# Designing a minibinder against an ABM domain-containing protein

The target is an ABM domain-containing protein from Bacteroidota.

Target sequence: MINRIVKMEFDPEKVPAFRELFNKQQHLIRHFPGCLHLELWEHAASGNTWFTFSQWESEAALEKYRHSELFRETWTATRALFNGKPAAWTVLPAVKL

Starting minibinder: SLRAYLRNQYAEVAQIANDAERREGVALYLDVNEKRRRGDPEGLRRAIDAFLSYVARVRRAHQ

Predicted starting complex, target first:
């Protein structure tokens, strides 16, 4: 099991468009083969910085998603709404209490 | 476009669907994408029909 965190920076004016896009895509992503979990996070202070947190069965499952037509469509549409560089991390659970 | 239409149909149905139905719908949606990518016209028509039948079935089950 692996975790994926993606940080996105939006124009304030584009946040509603991003929320609409994510609403249409969320169940397609959440139930993509090998996806175990999906959350959308809003930065507590800014409102313009957003994160997705997802969990995948394996690196292979995440790579299948990242090379899918679904990912390409989603990312192309979302990227058009950015006002800054995104960042992403794949991290492994080290300790879970 | 057809892709946008199918995506919107799924988004609407997923609002009322349970998780098993959501997983089934994603599998069918991805099959449409695969058939389109491969350029298989007959396979594409069958995949679209299967997806739309799924949409109708889920709507009927939750009426």

All structures and binding effects described here are computed, not measured.

## Step 1: R3Y+R22L

What happens when two binder arginines give way to uncharged residues? R3Y+R22L comes out behind the starting design in the prediction. Arg3 forms salt bridges with the target's Glu69 and Glu73, whereas Tyr3 finds no lasting partner. Leu22 keeps Arg22's contact with target His31 but loses His27, and binder Asp19 also leaves His31. Either mutation could be responsible, and the starting design remains the incumbent, the best so far.

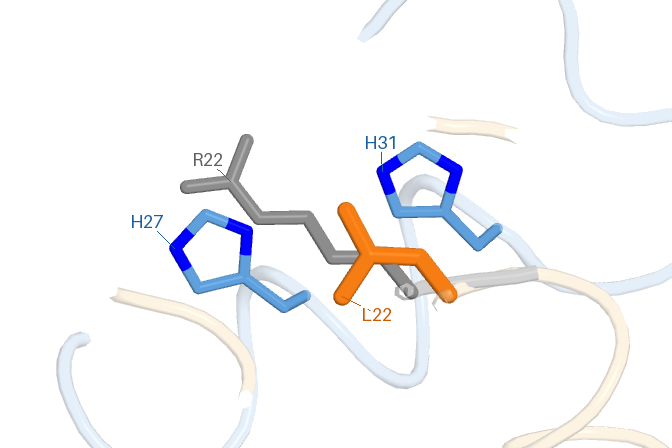
R22L beside target His27 and His31, with the old side chain in gray, the new one in orange and target residues in blue. Only one of the repeated predictions is pictured each time, with dashes for its possible hydrogen bonds; a bond that most other predictions lack is treated as absent in the text.

## Step 2: N33Q

Does a longer amide at binder position 33 matter? N33Q is predicted to be tolerated, with no real change, so the incumbent stays. Glutamine rests against target Glu69 just as asparagine does, and its extra methylene brings no new contact here.

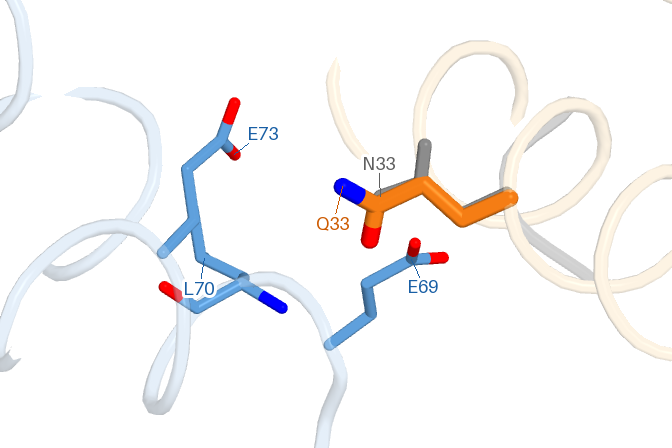
N33Q with target Glu69, Leu70 and Glu73.

## Step 3: A14Y+Q15T

How does the binder's first helix respond to A14Y+Q15T? The result is a large predicted loss. In the incumbent, Ala14 sits against target His27 and Gln15 only grazes target Asn23, while the variant cannot be placed reliably on the target. Tyrosine may be too big for the space that alanine fills, although threonine, a poorer helix former than glutamine, could contribute.

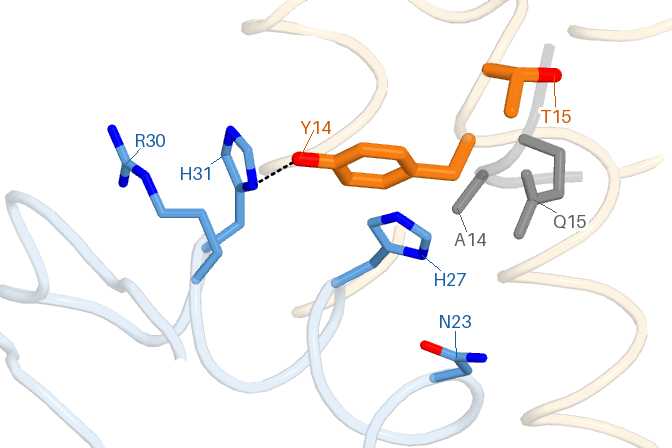
A14Y+Q15T with target Asn23, His27, Arg30 and His31.

## Step 4: R22H+V26K

What does R22H+V26K do in the second helix? It comes out far behind in the prediction. The incumbent's Arg22 lies against target His27 and His31, and its Val26 against Leu28 and His31. No trustworthy arrangement emerges for the variant. Burying a charged lysine where valine meets leucine is a plausible cost, but it cannot be separated from the loss of arginine's reach.

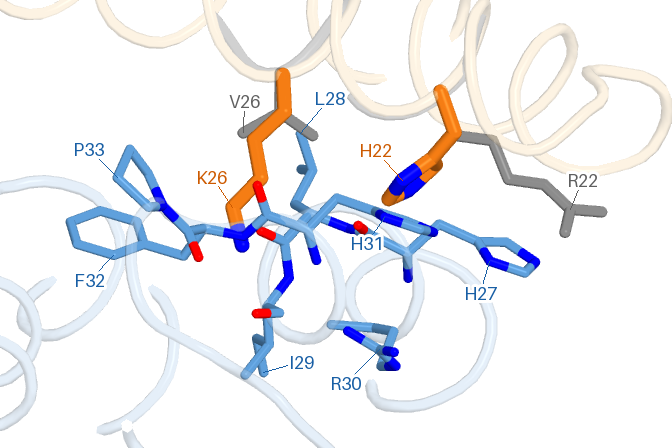
R22H+V26K laid onto the incumbent's pose, with the target stretch from His27 to Pro33.

## Step 5: R7P+A14K

How do a proline and a lysine fare in the first helix? R7P+A14K is predicted to be severely damaging. Beforehand, Arg7 brushes the target's Lys24, Gln25, Leu28 and Glu73, and Ala14 touches His27. Afterwards, the binder's placement is uncertain. Proline lacks the backbone NH that a helix uses for hydrogen bonding, and lysine may crowd His27, so both are suspects.

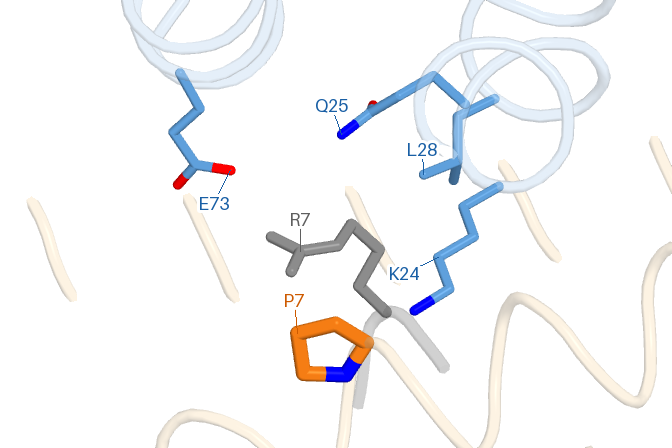
R7P superimposed on the incumbent's pose, near target Lys24, Gln25, Leu28 and Glu73.

## Step 6: V26Y

What if binder position 26 carries an aromatic ring? V26Y brings a large predicted loss. Valine nestles against target Leu28 and His31, but with tyrosine there is no dependable model of the complex. This mutation comes alone, so the position itself is sensitive, probably because it has room only for a compact side chain.

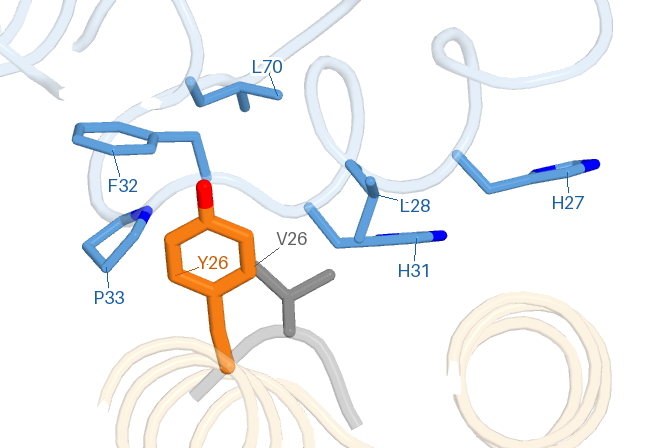
V26Y among target His27, Leu28, His31, Phe32, Pro33 and Leu70.

## Step 7: Y10F

Does the hydroxyl of binder Tyr10 make a difference? Y10F comes out ahead in the prediction and becomes the incumbent. Both rings lie against target His27 and Leu28, so the contacts alone do not explain the gain. One possibility is that phenylalanine avoids the cost of partly burying a polar group that has no hydrogen-bond partner on the target.

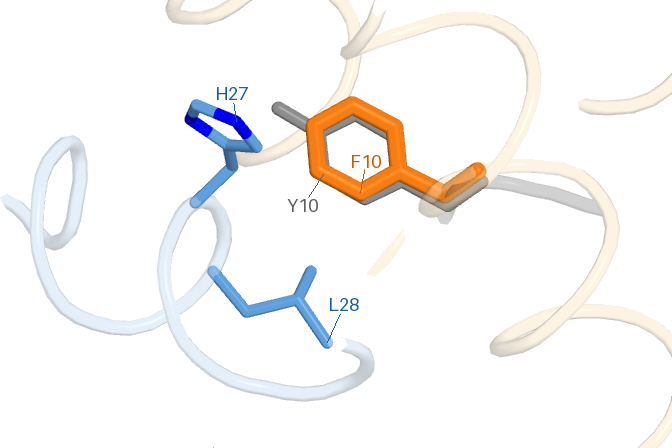
Y10F beside target His27 and Leu28.

## Step 8: R7Q

What follows when binder Arg7 becomes a neutral amide? R7Q comes out level in the prediction and is not kept. In this incumbent, Arg7 forms a salt bridge with target Glu73. Gln7 instead hydrogen-bonds to Gln25 and Glu73 and leans on Leu28, apparently an even trade.

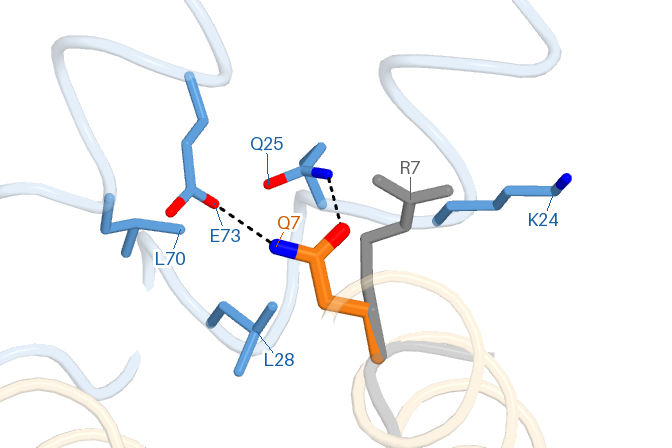
R7Q with target Lys24, Gln25, Leu28, Leu70 and Glu73.

## Step 9: N33Q

How does N33Q behave with Phe10 in place? It is again predicted to be neutral, and the incumbent stands. Gln33 keeps the contact with target Glu69 and adds a hydrogen bond to Glu73, but binder Arg3 loses its salt bridge to Glu69. The two effects may cancel.

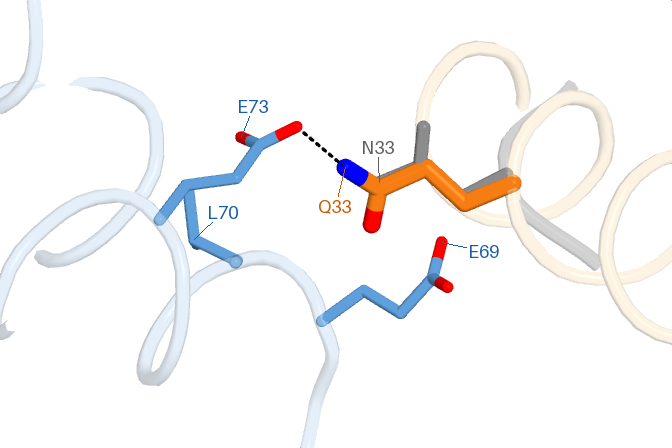
N33Q near target Glu69, Leu70 and Glu73.

## Step 10: N8D+V32I

What comes of adding a negative charge to one helix and a little bulk to another? N8D+V32I is predicted to be advantageous, and both mutations enter the incumbent. Asn8 hardly reaches target Lys24, whereas Asp8 presses against it and forms a salt bridge. Binder Arg7 also settles against Lys24, despite their like charges. Binder position 32 has no steady contact before or after, so the new charge pair is the likelier cause, though neither mutation is tested alone.

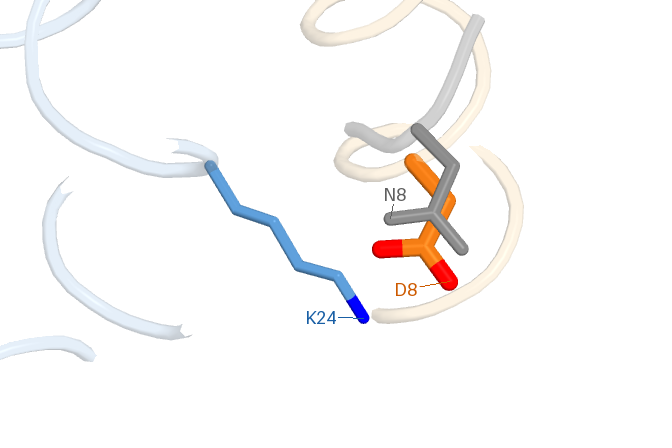
N8D beside target Lys24.

## Step 11: F10L+E42A

How does the binder fare with the smaller side chains of F10L+E42A? It falls far behind in the prediction. Phe10 spans target His27 and Leu28, but Leu10 reaches only Leu28. Binder Arg7 and Asp8 also lose their packing against Lys24, as does Tyr29 against Leu28, although Arg7 gains a salt bridge to Glu73. Position 42, in the third helix, makes no steady target contact either way. That points to the missing ring, without excluding an effect of E42A on the fold.

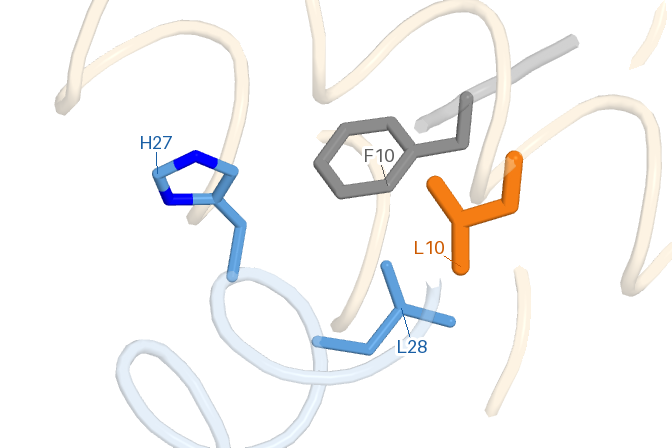
F10L with target His27 and Leu28.

## Step 12: R3K+R36K

Does it matter which positive residue faces the target's glutamates? R3K+R36K is predicted to be tolerated but no better, so it is not carried forward. Lys3 forms salt bridges with both Glu69 and Glu73, where the incumbent's Arg3 bridges only to Glu69. Lys36, meanwhile, gives up Arg36's bridge to Glu69. These charge pairs seem able to rearrange at little cost.

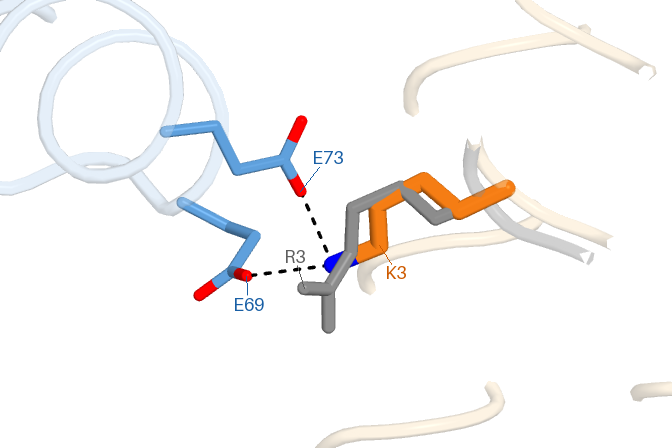
R3K with target Glu69 and Glu73.

## Step 13: R7F+N33Q

What happens when N33Q is paired with a ring at binder position 7? R7F+N33Q yields a predicted gain and becomes the incumbent. Phe7 removes a positive charge from beside target Lys24 and lies across Lys24, Gln25 and Leu28. Gln33 keeps Glu69, adds packing against target Leu70, and hydrogen-bonds to the Leu70 backbone and to Glu73. In exchange, binder Asp8 loses its packing against Lys24, and Arg36 its bridge to Glu69. Since N33Q alone is neutral in earlier backgrounds, Phe7 or the combination probably matters.

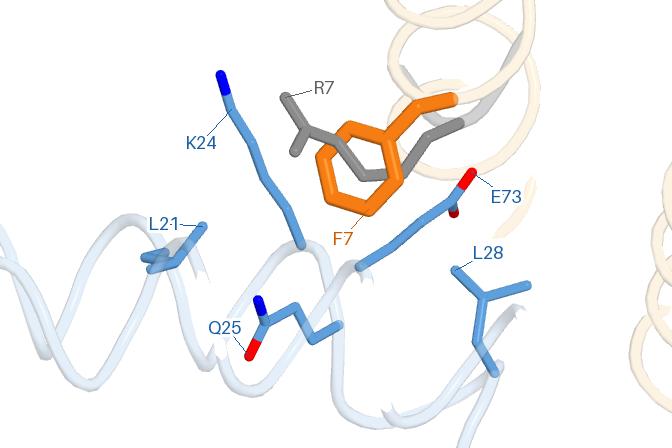
R7F among target Leu21, Lys24, Gln25, Leu28 and Glu73.

## Step 14: Y29N

What is the effect of a small amide in place of binder Tyr29? Y29N is predicted to be highly damaging. Tyrosine covers target Leu28, while asparagine holds no stable contact. Other packing goes too: binder Phe7 leaves Lys24, Phe10 leaves His27 and Leu30 leaves Leu70. New polar links from Gln33 and Arg36 to target Glu69 do not compensate, which suggests that the ring supports the wider hydrophobic patch.

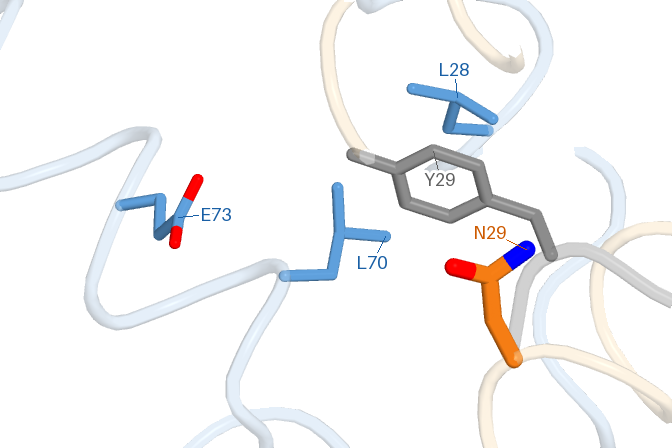
Y29N with target Leu28, Leu70 and Glu73.

## Step 15: A11L+D19E

Where does lengthening two contacting side chains lead? A11L+D19E produces a large predicted loss. Leu11 still touches target Lys24, and Glu19 adds a hydrogen bond to the existing contact with target His31. However, binder Phe7 loses Gln25 and Leu28, and Asp8 loses its salt bridge to Lys24. Leucine may be crowding these neighbours on the first helix, though Glu19 could share the blame.

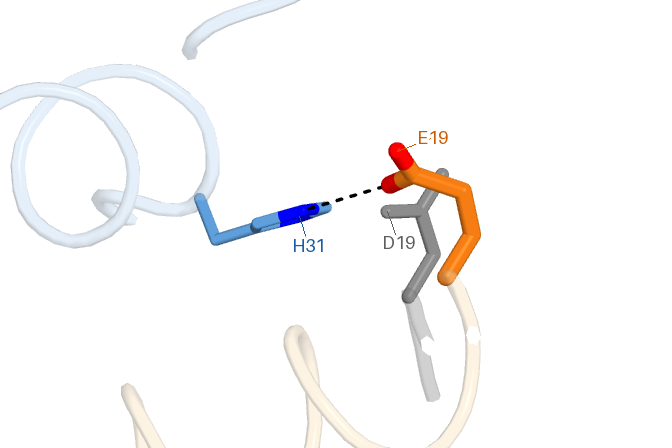
D19E beside target His31.

## Step 16: A14T

How does a modest increase in size play out at binder position 14? A14T comes out far behind in the prediction. Threonine still meets target His27, but binder Phe10 loses that residue and Asp8 loses its bridge to Lys24, even as Arg36 regains one to Glu69. A branched side chain may wedge the surfaces apart. A tight space would also fit the losses in the steps that include Tyr14 and Lys14.

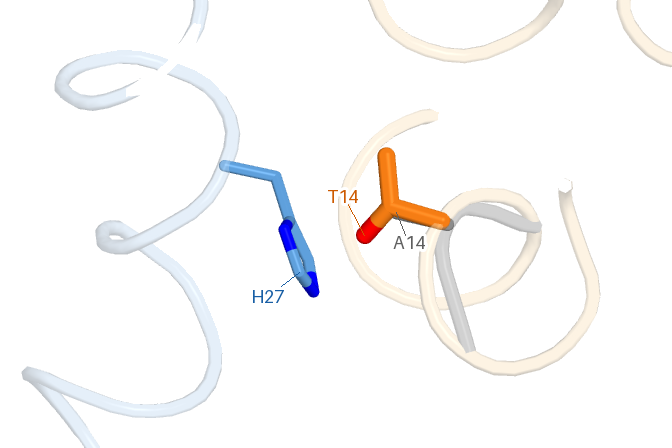
A14T beside target His27.

## Step 17: D19R

What does reversing the charge at binder position 19 do? D19R is a predicted loss, and the incumbent stays. Asp19 rests against target His31, whereas Arg19 scarcely reaches it, and a restored bridge from binder Arg36 to Glu69 does not make up the difference. A short acidic side chain may suit this histidine better than a long basic one.

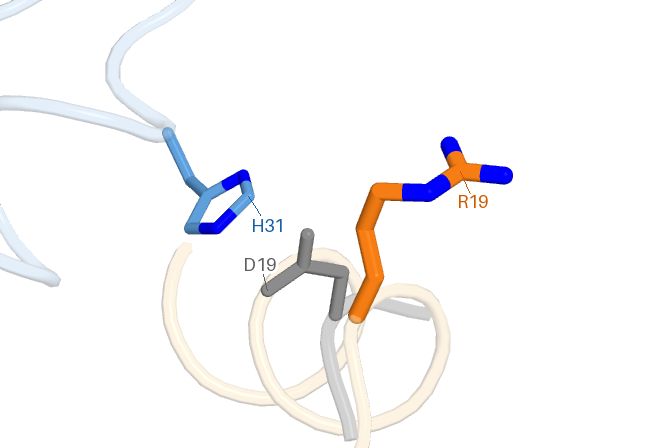
D19R beside target His31.

## The resulting design

The best design overall is the incumbent from step 13, which carries R7F+N8D+Y10F+V32I+N33Q. It comes out far ahead of the starting design in the prediction, and its interface is modelled with confidence.

Final sequence: SLRAYLFDQFAEVAQIANDAERREGVALYLDIQEKRRRGDPEGLRRAIDAFLSYVARVRRAHQ

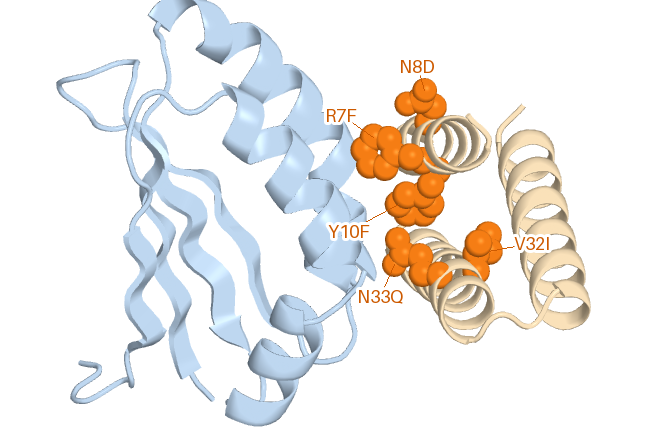
The whole final complex, with the target in pale blue, the binder in pale orange and the side chains that differ from the start as orange spheres.

## What this target wants from a binder

The predictions favor a hydrophobic cluster around target Leu28, built from two binder helices. It uses aromatic rings at positions 7, 10 and 29, with phenylalanine preferred to tyrosine at 10, and a compact valine at 26. Alanine appears to suit positions 11 and 14, where the first helix runs close to target Lys24 and His27.

Around that cluster, the favored design pairs Asp8 with target Lys24, sets Asp19 and Arg22 against target His31, and uses Gln33 to hydrogen-bond to target Glu73 and the Leu70 backbone. Either arginine or lysine seems acceptable at position 3, near the target's glutamates. Several of these preferences come from paired mutations and are therefore less certain.

The predictions argue against extra bulk at binder positions 14 and 26, and probably 11. They also disfavor removing the ring at 29 or, probably, at 10, and placing arginine at 19. Proline at 7 and lysine at 26 appear only in variants with large predicted losses. An added hydrogen bond or salt bridge is not expected to pay for disturbed packing around target His27 and Leu28.